Changing a nanobody at the helical face of phosphoglycolate phosphatase, one design at a time

The feature that stands out at this site is an aspartate: a negative charge on a helix, with mostly prolines, asparagines and greasy side chains for company. The target is phosphoglycolate phosphatase from Vibrionaceae, an enzyme that removes the phosphate from 2-phosphoglycolate; the chain used here may be one domain of it. The binder is a nanobody. All the structures here are computed models, and the effects on binding are predictions made by judging those modelled interfaces, so nothing below is measured.

Target sequence: MLAIPLDINNIKAIVFDLDNTLVSSNMDFQWLRQKIGCPLDEDLLSYVEALPCSKESAIAQQLILDHELNDAQHSSPMPGCLELLRYIEHNQLHTAIVTRNCIEATQQKLTLNQLNIERVICREHFPPKPAPDSLIALANEWGLQASEVLYVGDYLYDLQAALNALMPSCLVSHGHDYHFSQHASVVVEHLSDLCLLFEQTLQPQTSV
Starting nanobody: EVQLVESGGGLVQAGGSLRLSCVASGITISDAALAWYRQPPGNERDWVATIAPLGTYYADSVKGRFTVSRDNAKNTLYLQMNSLEPEDTATYYCWDITNNIWGQGTLVTVSS

Predicted complex (target, then binder):
Amino acid sequence: MLAIPLDINNIKAIVFDLDNTLVSSNMDFQWLRQKIGCPLDEDLLSYVEALPCSKESAIAQQLILDHELNDAQHSSPMPGCLELLRYIEHNQLHTAIVTRNCIEATQQKLTLNQLNIERVICREHFPPKPAPDSLIALANEWGLQASEVLYVGDYLYDLQAALNALMPSCLVSHGHDYHFSQHASVVVEHLSDLCLLFEQTLQPQTSV
Amino acid sequence: EVQLVESGGGLVQAGGSLRLSCVASGITISDAALAWYRQPPGNERDWVATIAPLGTYYADSVKGRFTVSRDNAKNTLYLQMNSLEPEDTATYYCWDITNNIWGQGTLVTVSS
Repeated sequence: MLAIPLDINNIKAIVFDLDNTLVSSNMDFQWLRQKIGCPLDEDLLSYVEALPCSKESAIAQQLILDHELNDAQHSSPMPGCLELLRYIEHNQLHTAIVTRNCIEATQQKLTLNQLNIERVICREHFPPKPAPDSLIALANEWGLQASEVLYVGDYLYDLQAALNALMPSCLVSHGHDYHFSQHASVVVEHLSDLCLLFEQTLQPQTSV
Repeated sequence: EVQLVESGGGLVQAGGSLRLSCVASGITISDAALAWYRQPPGNERDWVATIAPLGTYYADSVKGRFTVSRDNAKNTLYLQMNSLEPEDTATYYCWDITNNIWGQGTLVTVSS
């Protein structure tokens, strides 16, 4: 699929995935699947919600929550995270997080990593990526066109959500050579490279 | 003037089927992200299905029973609902996500 054109000069908002985009994450989904008995080809959250025994479902949901909270406690900012967020604040861009994390784990990651992003969409709020609903809802909330919103993530689902929303996207590669990189509007190794791209293209939004 | 009008709702017995239609005017739906949502009596509006450029997406509660589609020649979004359950009772709304325009809704009542 063709990537949506990115015009840096037109960007008024930057929306982020959380895990391995803004903060580090080491969730062991293989371990969780084995513990719960979820087949490799099924979505873990969907599988657990569909369990016929409510007690078994509650136990599995608690395992997932405990794992997410433990992951949050060991999280740290990804390279260039704080630098880019400072740029966004100084230039008065809109920003938000869209994540498949639960609300509780997300709040812990934000607090521990001192991230001051007030607009957050968690898995409880909107259809999960790659459905575009949350991204389009944010653009509507800000009164922006899709071309004015940049979505930043590290995985295929992020790029698909952006394409579905007709938004430009940035893939944060972390030095990996992903086959799906061709679907991104721009690819950077770290968020600091994205910050540099904005600084080199745009003048600071400072007044005299 | 952009307008979305839902139709096809009604009373149906459990296990039955209905097809909802959402006719758009003032916009072209062919490349839009469009969705169906539903509001059960006394409850918040819940997501049902989304059709977008890369494919179709469904809430777990309707997956395998409901199919979203569009007919670009008729500028119409459809929701085919099969194996209906009493829990599917709701007012169903179409949403042009791209233009942030909602229809007025069509009521579906599934009797046990």

Numbering runs straight along each chain, so it won't match the usual antibody schemes. The aspartate is the target's Asp133. In the starting model, the binder's Thr50 hydrogen-bonds to it and Ile97 lies against it and the target's Ile136. Ile97 also uses its backbone to hydrogen-bond to the target's Asn140, where the binder's Asn100 rests too. On the other side, the binder's second loop (CDR2) covers a greasier patch: Leu54 sits among the target's Met1, Gln160, Leu163 and Asn164, with Ala52 and Pro53 beside it. Tyr57 reaches the target's Pro130, Ala131 and Asn164, and the framework residue Trp47 covers Pro127. Asp60 hydrogen-bonds to the target's Ser46 but sits near Glu49, which has the same charge.

Each design below starts from the best one so far, which I'll call the incumbent.

1. The first design carries Asp31Val, in the binder's first loop (CDR1). Asp31 is at the rim, only grazing the target's Leu166. The Asp31Val variant's affinity for the target is predicted to decrease, so the starting nanobody remains the incumbent. Val31 has no steady contact with the target. The old contact was so slight that losing it hardly explains the result; the contacts leave the cause open.

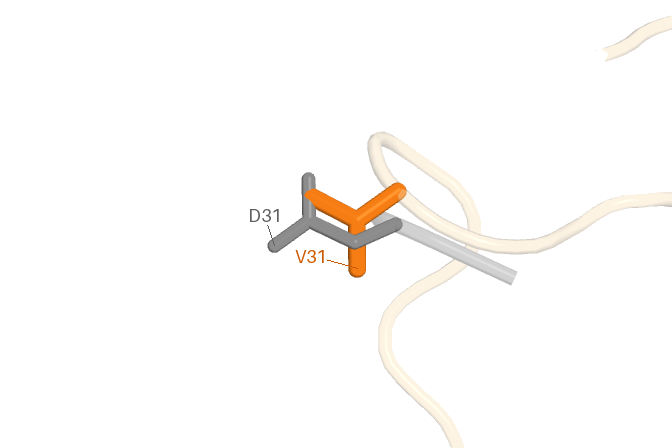
Close-up of Asp31Val, with the old side chain in gray and the new one in orange; target residues would be blue, but none is close enough to be drawn. These views use one predicted model apiece and draw its polar contacts as dashes; the description keeps to bonds found in a majority of the models.

2. This design pairs Ala52Gln with Pro53Val, neighbours in CDR2. Ala52 nestles against the target's Pro132 and Asn164, and Pro53 also leans on Asn164. Provided both replacements are present, the binder's hold on the target is predicted to loosen greatly, and the incumbent stays. The model can't place this variant reliably, so there are no new contacts to read. Gln is much larger than Ala, and crowding at position 52 is a plausible reason, though the pair can't be separated.

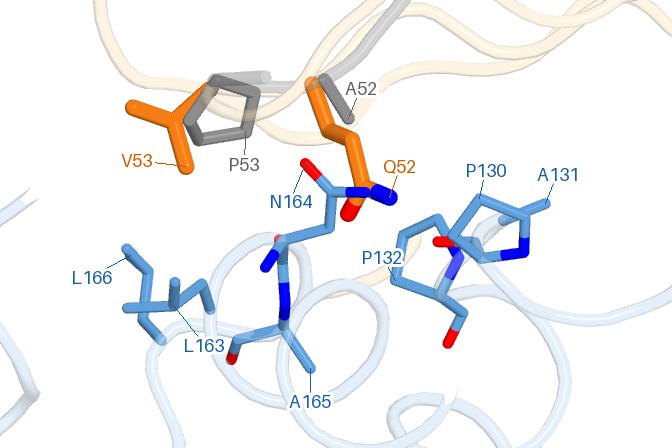
Close-up of Ala52Gln and Pro53Val, laid onto the earlier design's pose, with target residues including Pro132, Leu163, Asn164 and Leu166.

3. Here Asp31His comes with Thr50Ile. Asp31 only grazes Leu166, while Thr50, in CDR2, makes the hydrogen bond to the target's Asp133. Relative to the incumbent, this double variant is predicted to bind much worse, and it is set aside. Again the modelled placement is too uncertain to yield contacts. Ile has no polar group in its side chain to offer Asp133, which probably matters, but His31 arrives at the same time and may share the blame.

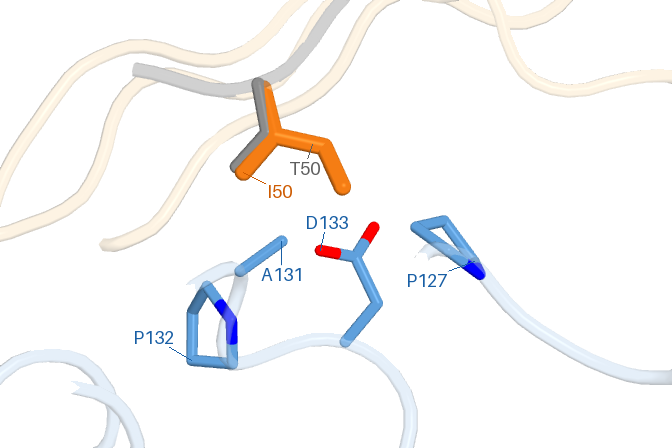
Close-up of Thr50Ile, laid onto the earlier design's pose, with the target's Pro127, Ala131, Pro132 and Asp133.

4. The next replacements are Asp31Arg and Ala52Thr. The first swaps a negative charge for a positive one beside Leu166; the second adds bulk and a hydroxyl where Ala52 touches Pro132 and Asn164. For this variant, binding to the target is predicted to deteriorate badly, and the starting nanobody is still the incumbent. No dependable pose comes out of the model. A tight fit around position 52 would account for it, since even Thr is larger than Ala, but Arg31 can't be ruled out as the cause.

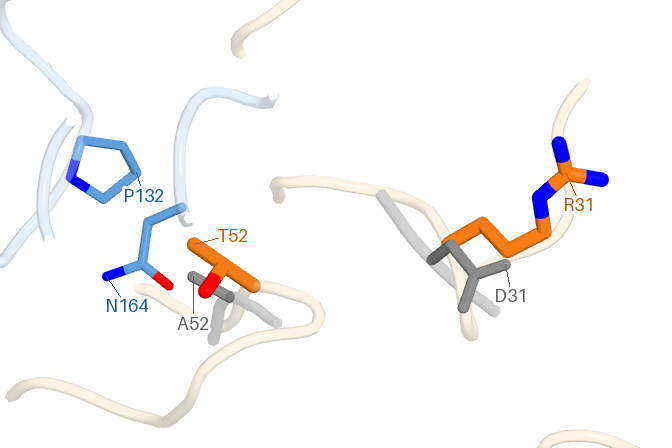
Close-up of Ala52Thr and Asp31Arg, laid onto the earlier design's pose, with the target's Pro132 and Asn164.

5. Attention moves to the third loop (CDR3), with Ile97His and Asn100Thr. Ile97 covers the target's Asp133 and Ile136 and holds Asn140 through its backbone; Asn100 rests on Asn140. What this pair does to binding, by prediction, is strengthen it, and the design becomes the new incumbent. His97 keeps all the contacts Ile97 had and adds a hydrogen bond to Asp133, while Thr100 still rests on Asn140. It's tempting to credit the new bond, but with two replacements made together, this result can't assign the gain to either.

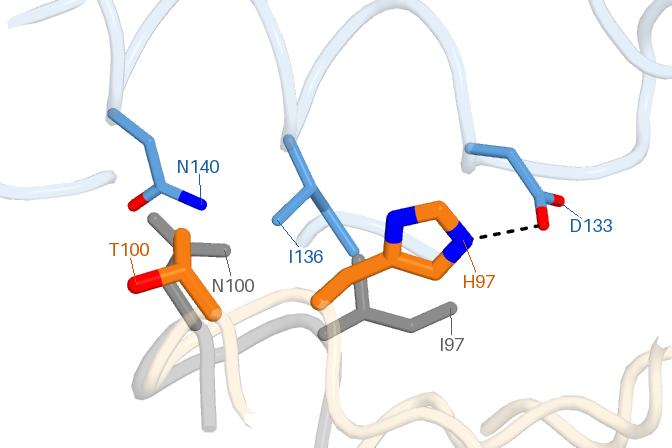
Close-up of Ile97His and Asn100Thr, with the target's Asp133, Ile136 and Asn140.

6. Now a single replacement, Thr98Asn, on the incumbent with His97 and Thr100. Thr98 lies between those two and has only glancing contact with the target's Ile136 and Asn140. In the Thr98Asn variant, recognition of the target is predicted to be far poorer than in the incumbent, which stays. Asn98 makes the same glancing contacts as Thr98 did, so the contacts don't explain the size of the drop.

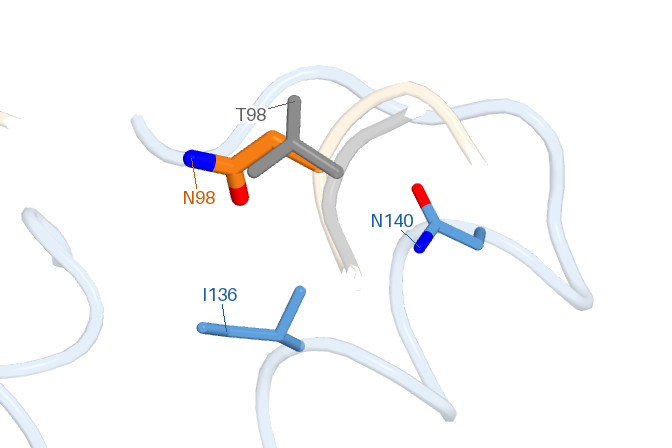
Close-up of Thr98Asn in the design carrying His97, with the target's Ile136 and Asn140.

7. His97Ile puts the starting residue back at position 97 while keeping Thr100. His97 hydrogen-bonds to the target's Asp133, lies against Asp133 and Ile136, and holds Asn140 by its backbone. The His97Ile variant's affinity for the target is predicted to increase, and it takes over as incumbent. Ile97 gives up the hydrogen bond to Asp133 but keeps the rest, and Thr98 now makes a backbone hydrogen bond to Asn140. A greasy side chain probably suits Ile136 better than a polar ring does. There's a bonus lesson here: this incumbent differs from the starting nanobody only by Asn100Thr, so that replacement is predicted to help on its own.

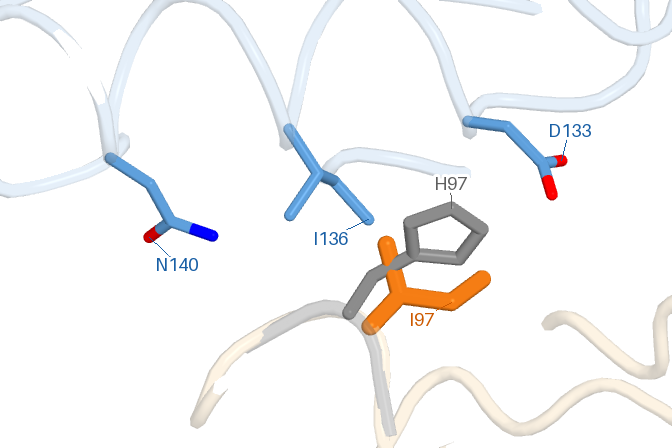
Close-up of His97Ile, with the target's Asp133, Ile136 and Asn140.

8. Thr98Asn is tried again, this time beside Ile97. Thr98 now has its backbone hydrogen bond to the target's Asn140. Provided Thr98Asn is present, the binder's hold on the target is predicted to loosen greatly, and the incumbent is unchanged. Asn98 loses that bond and merely brushes Ile136 and Asn140. The loss may contribute, but the same replacement did as badly beside His97, where there was no such bond to lose, so part of the cause remains unexplained.

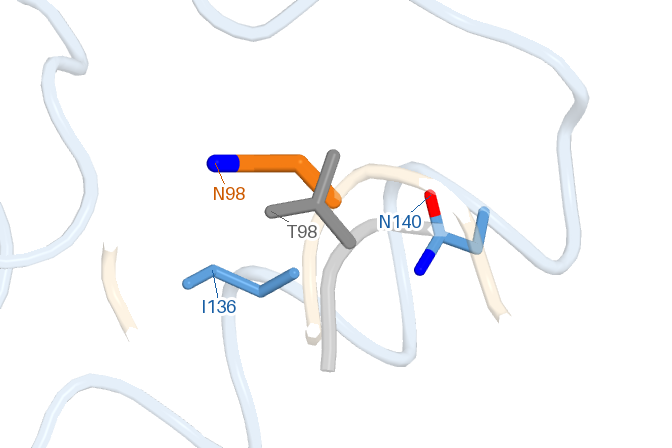
Close-up of Thr98Asn in the design carrying Ile97, with the target's Ile136 and Asn140.

9. This design combines Ile97Gln and Thr98Met. Ile97 covers Asp133 and Ile136 and holds Asn140 by its backbone; Thr98 also bonds to Asn140 through its backbone. Relative to the incumbent, the pair is predicted to bind worse, so it isn't carried forward. On paper there is plenty to like: Gln97 gains a hydrogen bond to Asp133, Met98 covers the target's Ile136 and Leu166, and Thr100 settles on Asn140. Against that, Trp47 loses its contact with the target's Pro128. As with His97, a polar side chain at 97 brings a bond to Asp133 without a predicted benefit, though Met98 may be part of the problem.

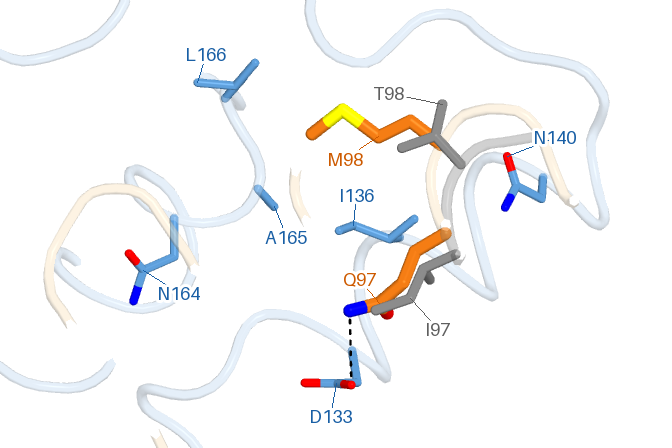
Close-up of Ile97Gln and Thr98Met, with target residues including Asp133, Ile136, Asn140 and Leu166.

10. Back in CDR2, the replacements are Thr50Leu and Pro53Phe. Thr50 hydrogen-bonds to Asp133 and lies against it, and Pro53 covers the target's Met1 and Asn164. For this variant, binding to the target is predicted to deteriorate severely, and the incumbent holds its place. The model offers no pose worth reading. Leu, like Ile earlier, can't hydrogen-bond to Asp133 through its side chain, which is a likely factor, but the large Phe53 could be just as much to blame.

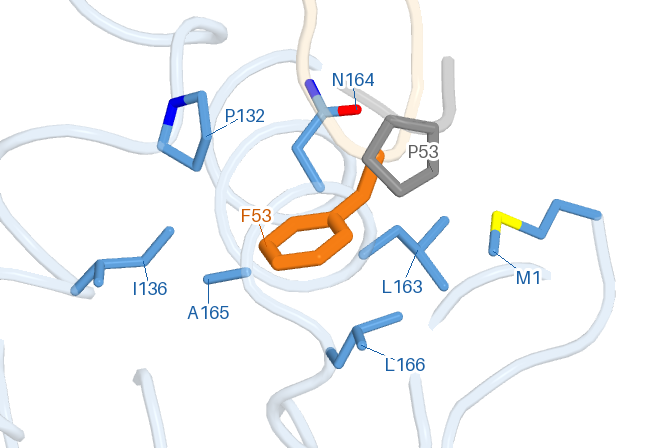
Close-up of Pro53Phe, laid onto the earlier design's pose, with target residues including Met1, Leu163, Asn164 and Leu166.

11. Next come Ala33Met, in CDR1, and Pro53Val. Ala33 has only a faint contact with the target's Ile136, while Pro53 covers Met1 and Asn164. What the two do to binding, by prediction, is weaken it greatly, so the incumbent stays. Met33 does gain a solid contact with Ile136, greasy against greasy. Val53, though, only skims Leu163, Asn164 and Leu166. The poorer cover at 53 fits the result, but the pair doesn't show which replacement costs more.

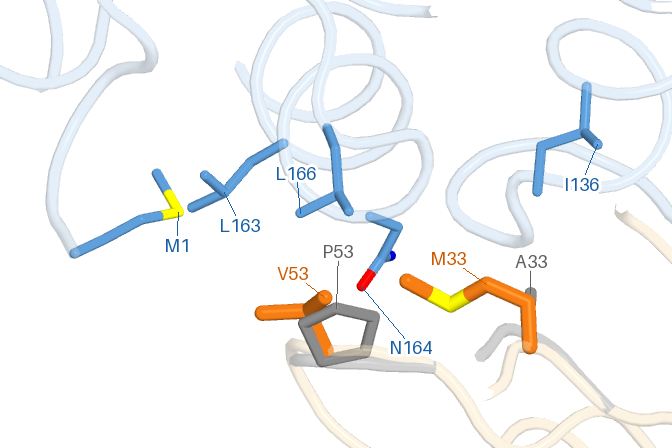
Close-up of Pro53Val and Ala33Met, with target residues including Met1, Ile136, Asn164 and Leu166.

12. Pro53Val appears again, now with Ala52Leu. Ala52 sits against the target's Pro132 and Asn164, and Pro53 against Met1 and Asn164. In this variant, recognition of the target is predicted to be far poorer than in the incumbent, which is kept. The pose can't be trusted, so the new contacts are unknown. Leu is greasy where Gln and Thr are polar, yet all three share extra size over Ala, so bulk at 52 is a reasonable suspect. Val53 muddies the reading.

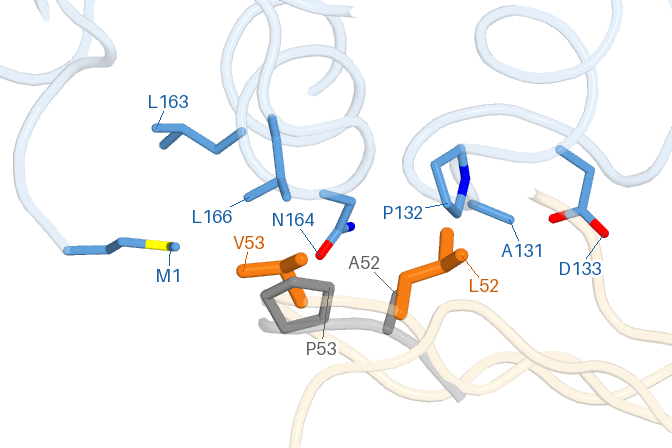
Close-up of Ala52Leu and Pro53Val, laid onto the earlier design's pose, with target residues including Met1, Pro132, Asp133 and Asn164.

13. This design has Leu54Tyr and Gly55Pro. Leu54 fills the space among the target's Met1, Gln160, Leu163 and Asn164 and also bonds to Asn164 through its backbone; Gly55 just grazes Asn164. The affinity of this double variant for the target is predicted to decrease greatly, and the incumbent survives. No firm placement emerges from the model. Tyr is bulkier and more polar than Leu, which may not suit that greasy patch, but Pro55 arrives with it and the two effects can't be told apart.

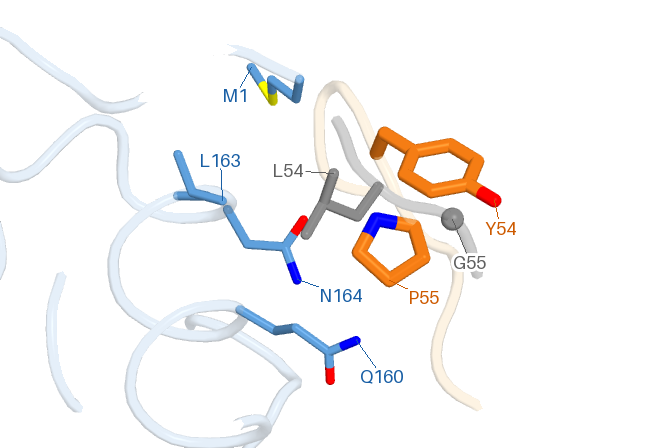
Close-up of Leu54Tyr and Gly55Pro, laid onto the earlier design's pose, with the target's Met1, Gln160, Leu163 and Asn164.

14. In CDR3 again, the replacements are Ile97Leu and Thr98Lys. Ile97 covers Asp133 and Ile136 and holds Asn140 by its backbone, and Thr98 has its own backbone bond to Asn140. Provided both are present, the binder's hold on the target is predicted to tighten, and this design becomes the incumbent. Leu97 reproduces every contact of Ile97. Lys98 loses the backbone bond and only skims Ile136 and Asn140, so that bond doesn't look essential. The listed contacts don't explain the gain, and the credit stays with the pair.

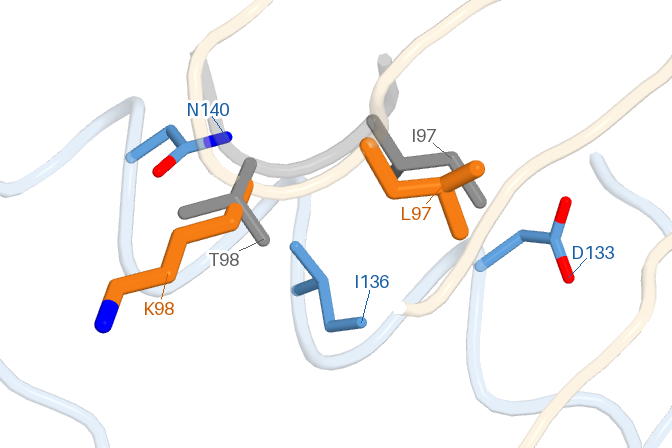
Close-up of Ile97Leu and Thr98Lys, with the target's Asp133, Ile136 and Asn140.

15. Pro53Leu and Leu54Gln come together here. Pro53 covers Met1 and Asn164; Leu54 sits among Met1, Gln160, Leu163 and Asn164, with its backbone bond to Asn164. Relative to the incumbent, this variant is predicted to bind much worse, and it is dropped. The binder settles in a different pose, where Gln54 lies against the target's Asn140 and Leu53 scarcely meets it. Swapping greasy Leu54 for polar Gln probably weakens the hold on the Met1 and Leu163 patch, though Leu53 may also help shift the pose.

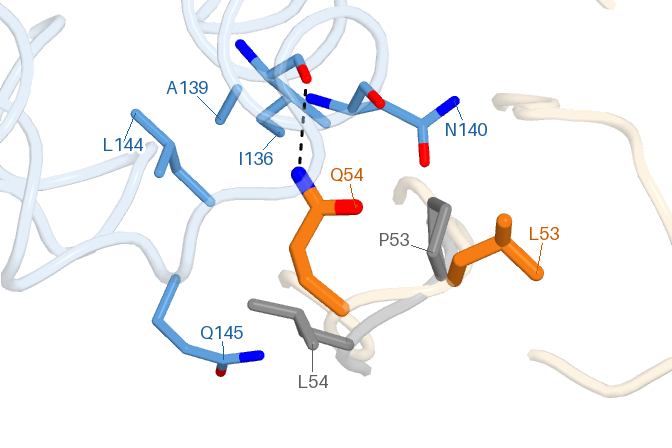
Close-up of Leu54Gln and Pro53Leu, with the old binder laid onto the new pose and target residues including Ile136, Asn140, Leu144 and Gln145.

16. This design carries Ala52Gly and Leu54Ile. Ala52 touches Pro132 and Asn164, and Leu54 fills the same greasy patch as before. For this variant, binding to the target is predicted to persist about unchanged, so the incumbent isn't displaced. Ile54 keeps all of Leu54's contacts, including the backbone bond to Asn164. Gly52 has only a trace of contact with Asn164, while Pro53 picks up the target's Leu166. Ile is as greasy as Leu and the same size, which probably explains why position 54 tolerates it.

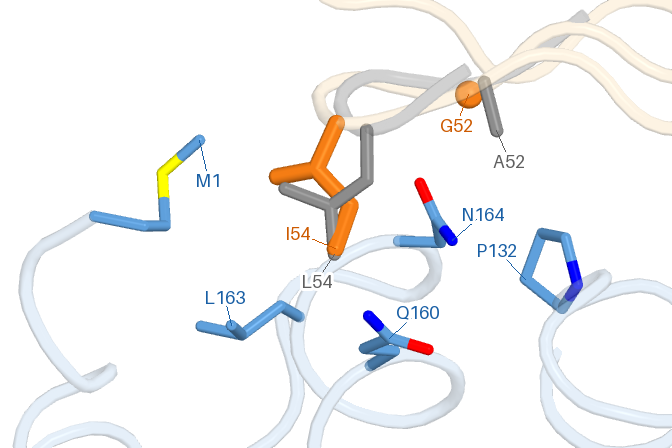
Close-up of Leu54Ile and Ala52Gly, with the target's Met1, Pro132, Gln160, Leu163 and Asn164.

The overall best is therefore the design from paragraph 14, with Leu97, Lys98 and Thr100. It is predicted to bind far better than the starting nanobody, and its modelled interface is a confident one.

Best design: EVQLVESGGGLVQAGGSLRLSCVASGITISDAALAWYRQPPGNERDWVATIAPLGTYYADSVKGRFTVSRDNAKNTLYLQMNSLEPEDTATYYCWDLKNTIWGQGTLVTVSS

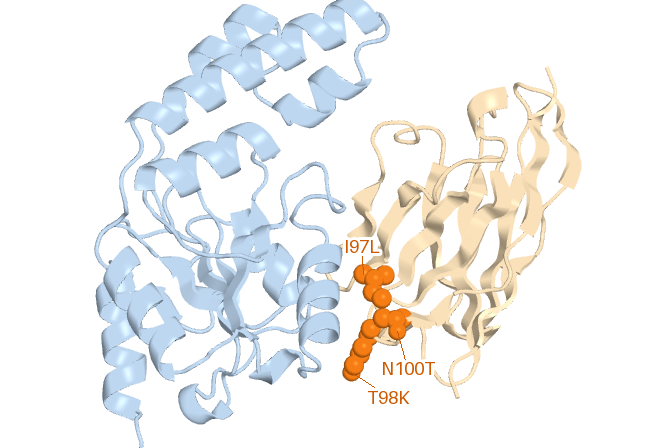
The whole final complex, with the target in pale blue, the binder in pale orange and the side chains that differ from the start as orange spheres.

So what does this target want from a binder? For the Asp133, Ile136 and Asn140 stretch, the predictions favor a greasy side chain at 97: Ile beats His in a clean comparison, and Leu does well alongside Lys98. By the same predictions, an extra hydrogen bond to Asp133 from position 97 isn't worth giving that up. Thr is favored over Asn at 100. At 98, avoid Asn, which is predicted to be far worse on its own in two backgrounds; Lys is acceptable next to Leu97.

In CDR2, the predictions favor keeping Thr50 as the polar partner for Asp133, since both greasy replacements there come out far worse, albeit in pairs. Keep position 52 small: Gly with Ile54 is tolerated, while Gln, Thr and Leu all sit in pairs predicted to be far weaker. Position 54 wants a greasy, medium-sized side chain, Leu or Ile, for the patch around Met1 and Leu163. Pro53 is the safer choice, as Val, Phe and Leu appear only in designs with much weaker predicted binding, never alone. Asp31 looks worth keeping too, even though its contacts don't say why. Trp47, Tyr57 and Asp60 are never varied, so their contacts suggest roles but prove nothing; Asp60, near the target's like-charged Glu49, remains an open question.